The target, an ArsR/SmtB family transcription factor from Actinomycetes, is represented by this sequence: MSDSNRLHLLLLLAEGSRSVRELTELSGMSQTLVSHHLTPLREQGLVTVTPRGRSNVYALCCEALAGPVRLLATLAALTPEGADACCADRSA

The starting design is a minibinder of 91 residues: SSKRIARLLRRIAARANNILRIIAEGKAERYEEAERDYEDIIEIADEALELLKEAKSKKARRIKRILRQAKKTRKTFIALLRRLKRIAEAQ

Here is the predicted structure of the unmutated complex.
Amino acid sequence: MSDSNRLHLLLLLAEGSRSVRELTELSGMSQTLVSHHLTPLREQGLVTVTPRGRSNVYALCCEALAGPVRLLATLAALTPEGADACCADRSA
Amino acid sequence: SSKRIARLLRRIAARANNILRIIAEGKAERYEEAERDYEDIIEIADEALELLKEAKSKKARRIKRILRQAKKTRKTFIALLRRLKRIAEAQ
Repeated sequence: MSDSNRLHLLLLLAEGSRSVRELTELSGMSQTLVSHHLTPLREQGLVTVTPRGRSNVYALCCEALAGPVRLLATLAALTPEGADACCADRSA
Repeated sequence: SSKRIARLLRRIAARANNILRIIAEGKAERYEEAERDYEDIIEIADEALELLKEAKSKKARRIKRILRQAKKTRKTFIALLRRLKRIAEAQ
């Protein structure tokens, strides 16, 4: 359960660096829950944090990770059912 | 056949999901499993590409492009998984 939330944040960060506020808006999670899951990702060395004014901006540890993470997400959607679901979610 | 291709794609998707879970979990001992999952994806992709070689639909062309990309990036991807394992071990 909590791993799926953490994975969601990882996938969002594969699209670009984000503040906690941006992650809450994009994920639909509360700010507390986002911060909760960013902590182990940062402690594992998978994400980095950089201060920007009064906000913290999170990014994947290495630029080289973003492409591979997006490729995995694409492969995960290859099922016939996944392909239909992918096209149905046009509002995002 | 269409049924066989669908089964192969489901196997690829399952392995890709497992690799993503391993990365998000960050446990160093699981990265060897992730490497095996990616090698499995490549083997299954080879079989799927052979079955799709004469298919010309837009969907078939997209699937082939994605599978070829996975094969093309194999060495880089495995190297990245090994790097992520080392990062996890340092924690």

The site is largely helical and nonpolar. It centres on target Pro68, Leu71, Leu72, Leu75 and Ala76, flanked by target Leu7, Leu11 and Leu65, with the target's polar Gln44 and Thr79 at the margins. The binder meets it chiefly through helices 1 and 3. All structures and binding effects here are computed, not measured. Each trial modifies the working design, meaning the best one so far.

## Trial 1: Ile12→Ser/Ile23→Val

Relative to the starting design, Ile12→Ser/Ile23→Val is predicted to give a roughly equivalent binder. In helix 1, Val23 still rests against target Leu46, whereas Ser12 gives up most of the contact with target Leu75. Binder Glu25 loses a backbone hydrogen bond, but new packing elsewhere, including binder Ile63 against target Leu78, may compensate. Neither substitution is kept.

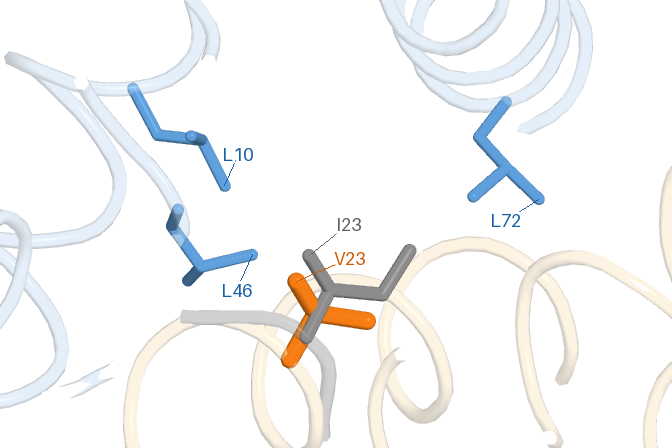
Ile23→Val near target Leu10, Leu46 and Leu72, with the old side chain gray, the new one orange and target residues blue. Throughout, dashed lines are the polar contacts of just the one model drawn; only those that persist from model to model count as bonds in the text.

## Trial 2: Leu67→Ile/Ile87→Tyr

The Leu67→Ile/Ile87→Tyr variant is expected to bind far less tightly than the working design. The original helix 3 residues only graze the target, Leu67 at target Leu75 and Leu78, Ile87 at target Gln44 and Gly45. The variant cannot be placed reliably, so contacts offer no explanation. It is dropped.

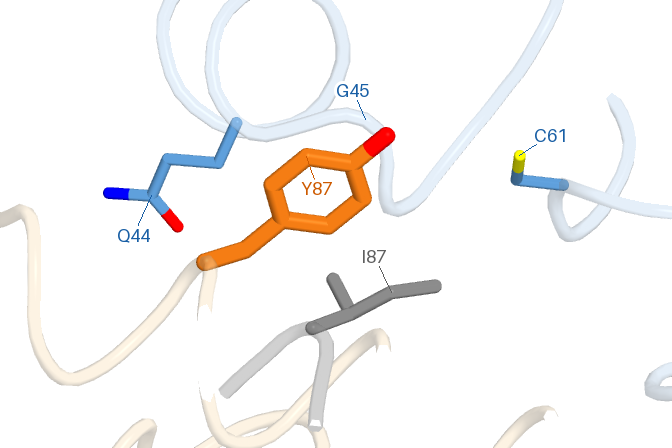
Ile87→Tyr with target Gln44, Gly45 and Cys61.

## Trial 3: Ala13→Ser/Phe77→Leu

For predicted binding, Ala13→Ser/Phe77→Leu is strongly detrimental. Beforehand, Ala13 in helix 1 sits against target Ala76, and Phe77 in helix 3 covers target Pro68 and Leu72. No dependable arrangement emerges afterwards, and the loss cannot be assigned to either substitution. Both are set aside.

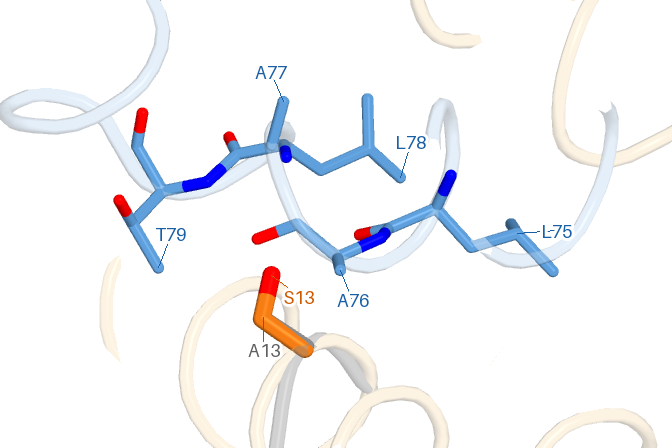
Ala13→Ser, laid onto the earlier design's pose, beside target Leu75 through Thr79.

## Trial 4: Ile87→Lys

If Ile87→Lys goes ahead, the unchanged working design is expected to remain the better binder. The lysine hydrogen-bonds to the backbone of target Ala14, but the binder shifts and its Glu25 loses the backbone hydrogen bond to target Gln44. The new bond apparently does not repay the displacement, and Ile87 stays.

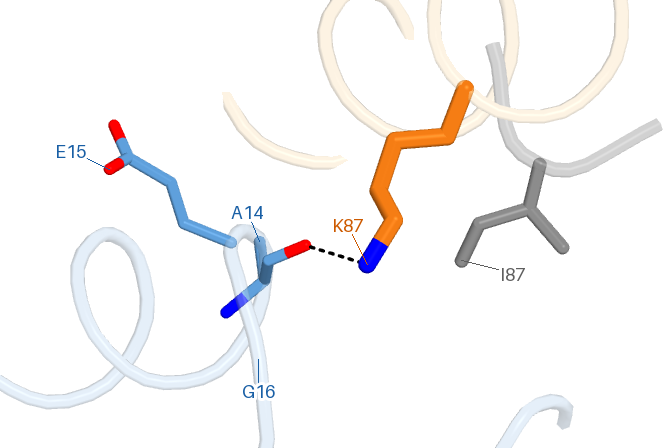
Ile87→Lys near target Ala14, Glu15 and Gly16, with the old binder laid onto the new pose.

## Trial 5: Ile19→Asn

Compared with the working design, Ile19→Asn makes a better predicted binder. Both side chains pack from helix 1 against target Leu72. Elsewhere, binder Thr73 gains packing with target Leu71, while binder Leu9 loosens from target Leu78. The amide shows no hydrogen bond to the target, so the benefit may come from a subtle reseating of the helices. Asn19 is carried forward.

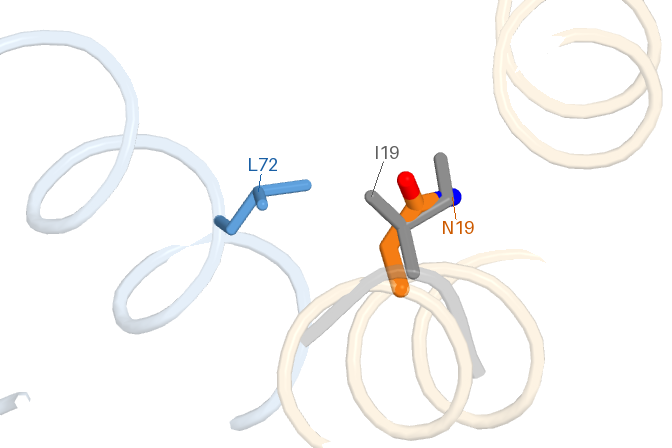
Ile19→Asn beside target Leu72.

## Trial 6: Arg21→Leu

The Arg21→Leu variant is predicted to bind about as well as the working design. This helix 1 position trades a hydrogen bond to target Ser4 for packing against target Asp3 and Leu7, while binder Ala16 loses its packing with target Leu72. Gains and losses seem to balance, and Arg21 remains.

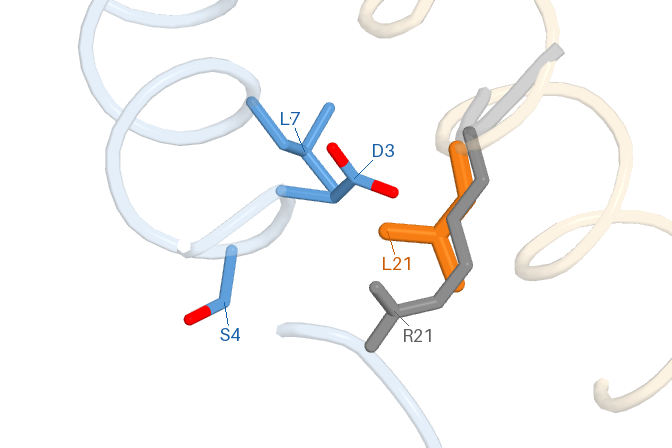
Arg21→Leu with target Asp3, Ser4 and Leu7.

## Trial 7: Leu20→Tyr

For modelled binding, Leu20→Tyr is detrimental. Leu20, in helix 1, lies among target Leu7, Leu11 and Leu72. Tyrosine keeps these partners, adds target Val69 and Ala73, and hydrogen-bonds to that valine's backbone. However, binder Ala16 and Ile23 lose their packing with target Leu72 and Leu10, respectively, suggesting that the larger ring props its neighbours away. Leucine is retained.

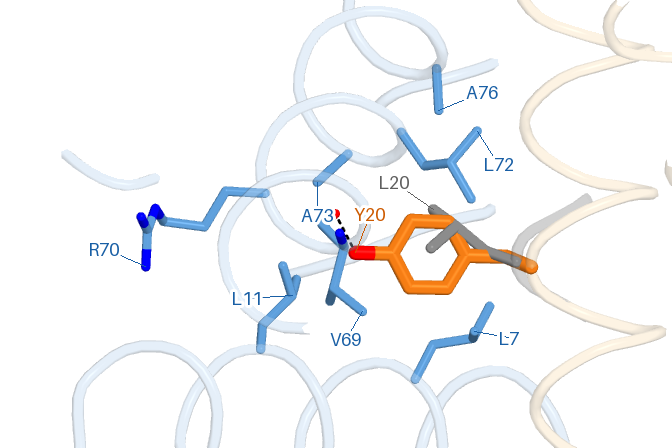
Leu20→Tyr among target Leu7, Leu11, Val69, Leu72 and Ala73.

## Trial 8: Leu9→Ala/Ala13→Pro

If Leu9→Ala/Ala13→Pro is introduced, the working design is predicted to stay ahead. Position 9 makes only glancing contact either way, while Pro13 extends the packing from target Ala76 to target Leu78 and Thr79. Proline lacks a backbone amide hydrogen and may disturb helix 1, although its effect is not isolated. The pair is discarded.

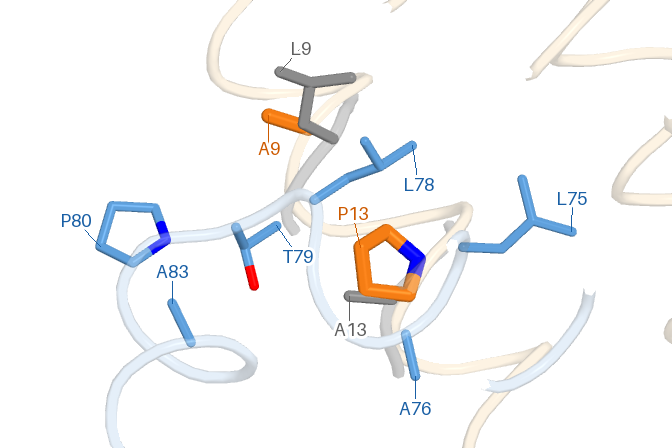
Leu9→Ala/Ala13→Pro near target Ala76, Leu78, Thr79 and Ala83.

## Trial 9: Ala13→Ser/Ile87→Lys

Relative to the working design, Ala13→Ser/Ile87→Lys gives a far better predicted binder. Ser13 preserves the packing with target Ala76 and adds a hydrogen bond to its backbone, a plausible gain for a small hydroxyl side chain. Lys87 only brushes target Gln44 and Gly45, where isoleucine packed against the glycine. Both substitutions appear in poorer variants in trials 3 and 4, before Asn19, so their value seems to depend on the surrounding sequence. Neither earns sole credit, and both are kept.

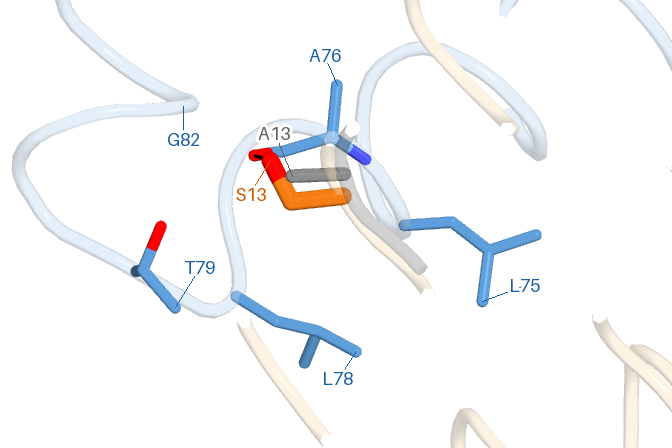
Ala13→Ser with target Leu75, Ala76, Leu78, Thr79 and Gly82.

## Trial 10: Asn19→Ile/Leu67→Ile

The Asn19→Ile/Leu67→Ile variant is expected to bind much less tightly than the working design. The binder docks differently, with its residue 19 meeting target Val69 instead of target Leu72, while its residue 67 remains marginal. The loss agrees with trial 5, but Ile67, also present in trial 2, may contribute. Neither is adopted.

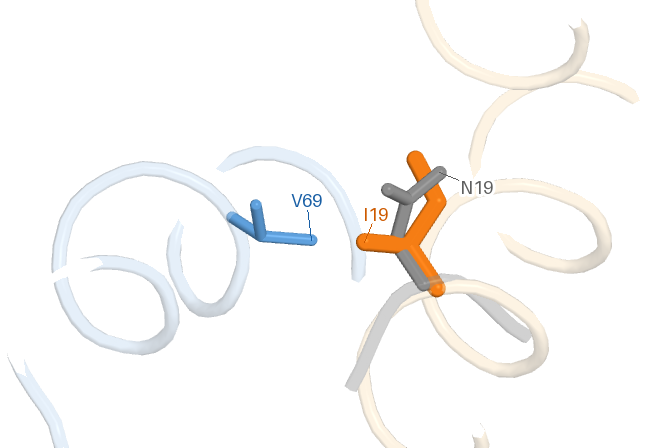
Asn19→Ile beside target Val69, with the old binder laid onto the new pose.

## Trial 11: Ile23→Met/Leu80→Lys

For computed binding, Ile23→Met/Leu80→Lys is severely detrimental. Met23 replaces packing against target Leu10 with scattered light contacts. In helix 3, Lys80 abandons target Leu65 and Pro68, a nonpolar patch probably ill suited to a charge. Either loss could matter, and the pair is rejected.

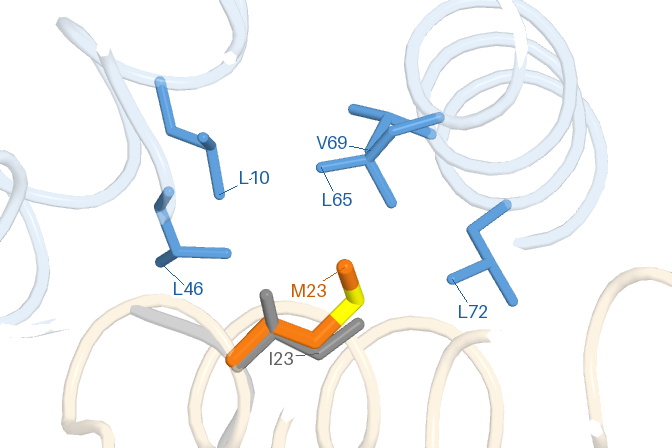
Ile23→Met among target Leu10, Leu46, Leu65, Val69 and Leu72.

## Trial 12: Arg21→Asn

If Arg21→Asn goes ahead, the working design is predicted to be the better binder by far. Both residues merely skim target Leu7, so the contacts do not explain this. Asparagine favors helices less than arginine or the tolerated leucine does, and might weaken helix 1 here. Arg21 stays.

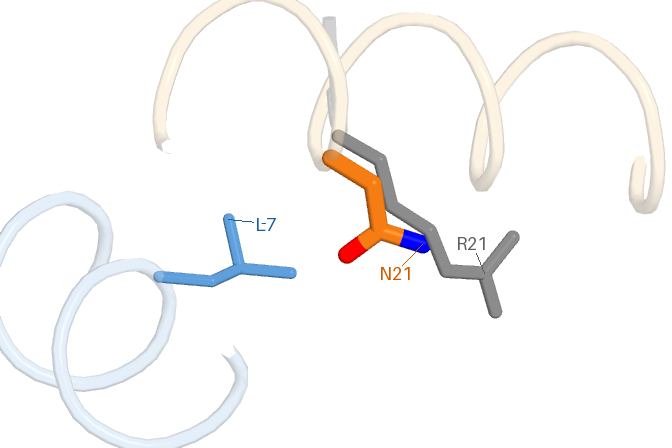
Arg21→Asn beside target Leu7.

## Trial 13: Ile66→Leu/Ala70→Asp

Against the working design, Ile66→Leu/Ala70→Asp makes a much poorer predicted binder. Both helix 3 positions keep their partners: target Thr74, Leu75 and Leu78 for residue 66, and target Leu75 for residue 70. Stripping water from a carboxylate beside leucine is a likely cost, though the altered branching of Leu66 may also count. Neither is kept.

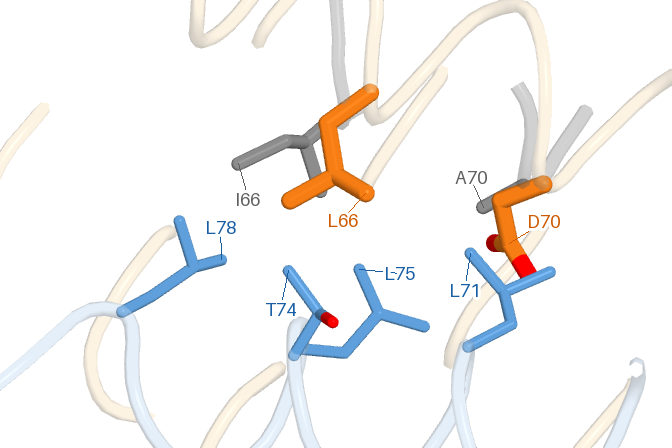
Ile66→Leu/Ala70→Asp with target Leu71, Thr74, Leu75 and Leu78.

## Trial 14: Ile12→Met/Leu20→Met

The Ile12→Met/Leu20→Met variant is predicted to bind far more weakly than the working design. Met12 maintains the contact with target Leu75, but Met20 loses target Leu11 and Val69 while gaining target Ala73. An unbranched chain may fill this patch less well than leucine, although the two substitutions are not separated. Both are dropped.

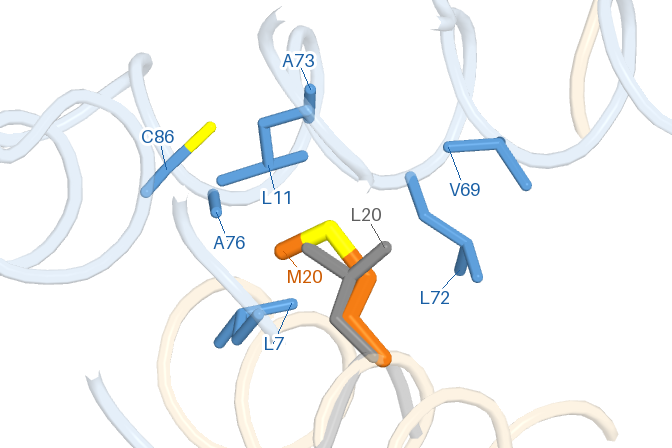
Leu20→Met among target Leu7, Leu11, Val69, Leu72 and Ala73.

## Trial 15: Leu20→Val/Gln91→Arg

For predicted binding, Leu20→Val/Gln91→Arg is highly detrimental. The shorter Val20 no longer packs against target Leu11 or Val69, and the binder's terminal residue forfeits its hydrogen bond to the backbone of target Glu43. Binder Ala16 and Ala24 also lose packing. Gains elsewhere, including a salt bridge from binder Arg21 to target Asp3, appear insufficient, and the working design stands.

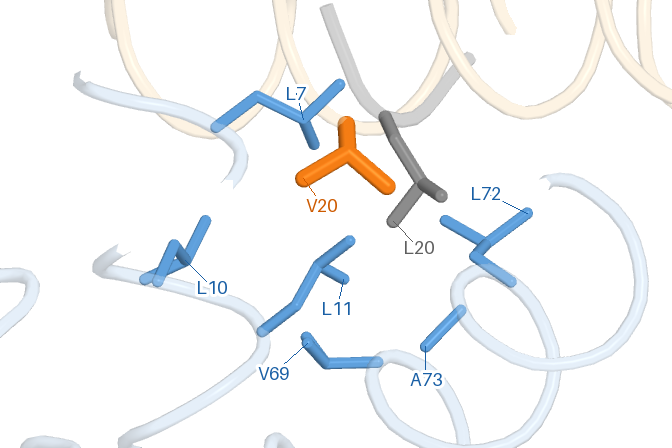
Leu20→Val among target Leu7, Leu11, Val69 and Leu72.

## Trial 16: Glu25→Tyr/Lys87→Thr

If Glu25→Tyr/Lys87→Thr is made, the working design is expected to keep its lead. In helix 1, Tyr25 removes a negative charge near target Asp3, packs against target Asp3 and Arg6, and hydrogen-bonds to the nearby target backbone. Binder Thr87 stays peripheral. Yet binder Leu20 and Ala24 lose target Leu11 and Arg6, respectively, which may outweigh the gains. The pair is set aside.

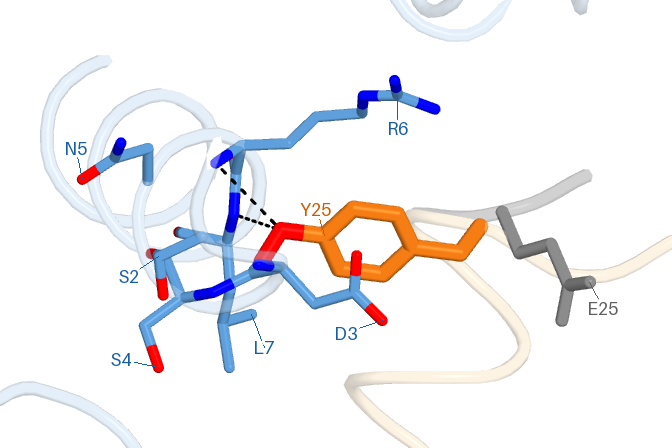
Glu25→Tyr beside target Ser2 through Leu7.

## Trial 17: Asn17→Leu/Phe77→Ile

Relative to the working design, Asn17→Leu/Phe77→Ile yields a better predicted binder. In helix 1, Leu17 covers target Ala85 and Cys86, where asparagine reached only the cysteine. Binder Ile77 keeps target Pro68 but relinquishes target Leu72, and binder Leu20 gains target Ala73. Broader nonpolar contact along helix 1 may explain the improvement, but neither substitution is tested alone. Both are carried forward.

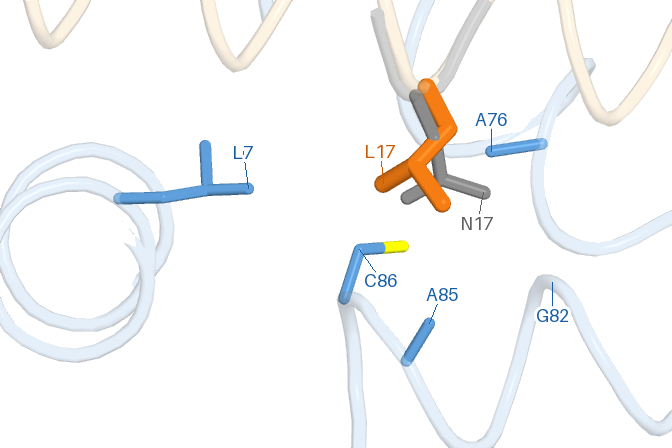
Asn17→Leu with target Leu7, Ala76, Gly82, Ala85 and Cys86.

## Trial 18: Gln69→Pro/Arg83→Leu

The Gln69→Pro/Arg83→Leu variant is expected to bind less tightly than the working design. In helix 3, Pro69 loses the packing with target Leu71, and Leu83 loses a faint contact with target Ala64. Binder Ile66 also parts from target Leu75, consistent with proline distorting the helix. Neither substitution is retained.

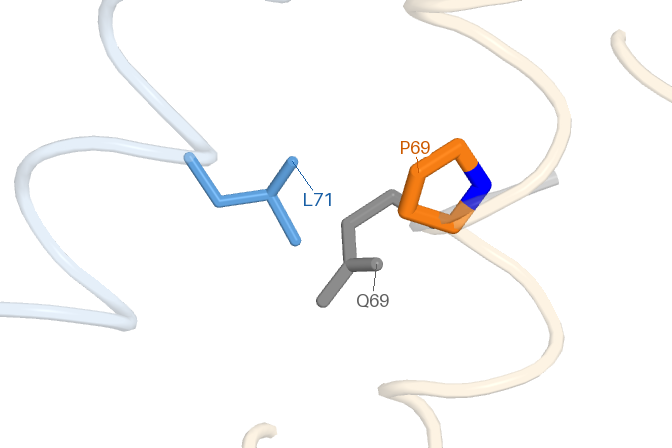
Gln69→Pro beside target Leu71.

## What the target asks of a binder

The best design overall comes from trial 17. It carries Ala13→Ser/Asn17→Leu/Ile19→Asn/Phe77→Ile/Ile87→Lys and is predicted to bind far better than the starting design, through a confidently modelled interface.

Its sequence is: SSKRIARLLRRISARALNNLRIIAEGKAERYEEAERDYEDIIEIADEALELLKEAKSKKARRIKRILRQAKKTRKTIIALLRRLKRKAEAQ

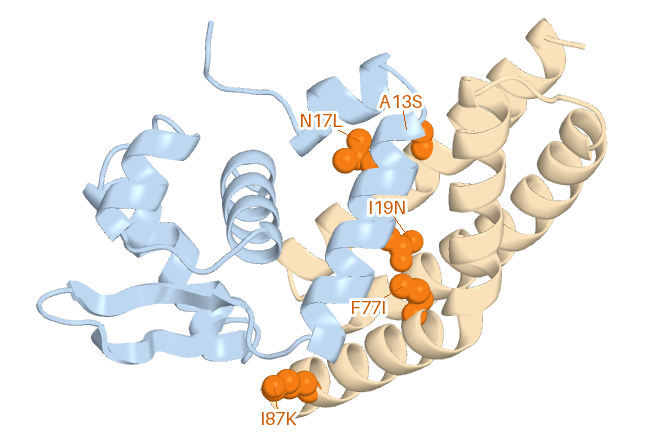
The final complex, with the target pale blue, the binder pale orange and side chains that differ from the start as orange spheres.

The predictions favor closely fitted nonpolar side chains along two binder helices. On helix 1, Leu20 spans target Leu7, Leu11, Val69, Leu72 and Ala73, supported by binder Ala16, Leu17 and Ala24. On helix 3, Ile66 and Ala70 cover target Leu75, binder Gln69 and Thr73 meet target Leu71, and binder Ile77 and Leu80 cover target Pro68.

Small polar residues also have a place: binder Asn19 is preferred to isoleucine beside target Leu72, and binder Ser13 hydrogen-bonds to target Ala76 and Thr79 in the final model. Binder Lys87 features in an improvement only alongside Ser13 and Asn19.

The predictions disfavor variants with a larger, shorter or unbranched residue at binder position 20, a charge at 70 or 80, asparagine at 21, or proline within either helix, although much of this evidence comes from paired substitutions. They also suggest that an extra hydrogen bond or salt bridge seldom repays the loss of established nonpolar packing.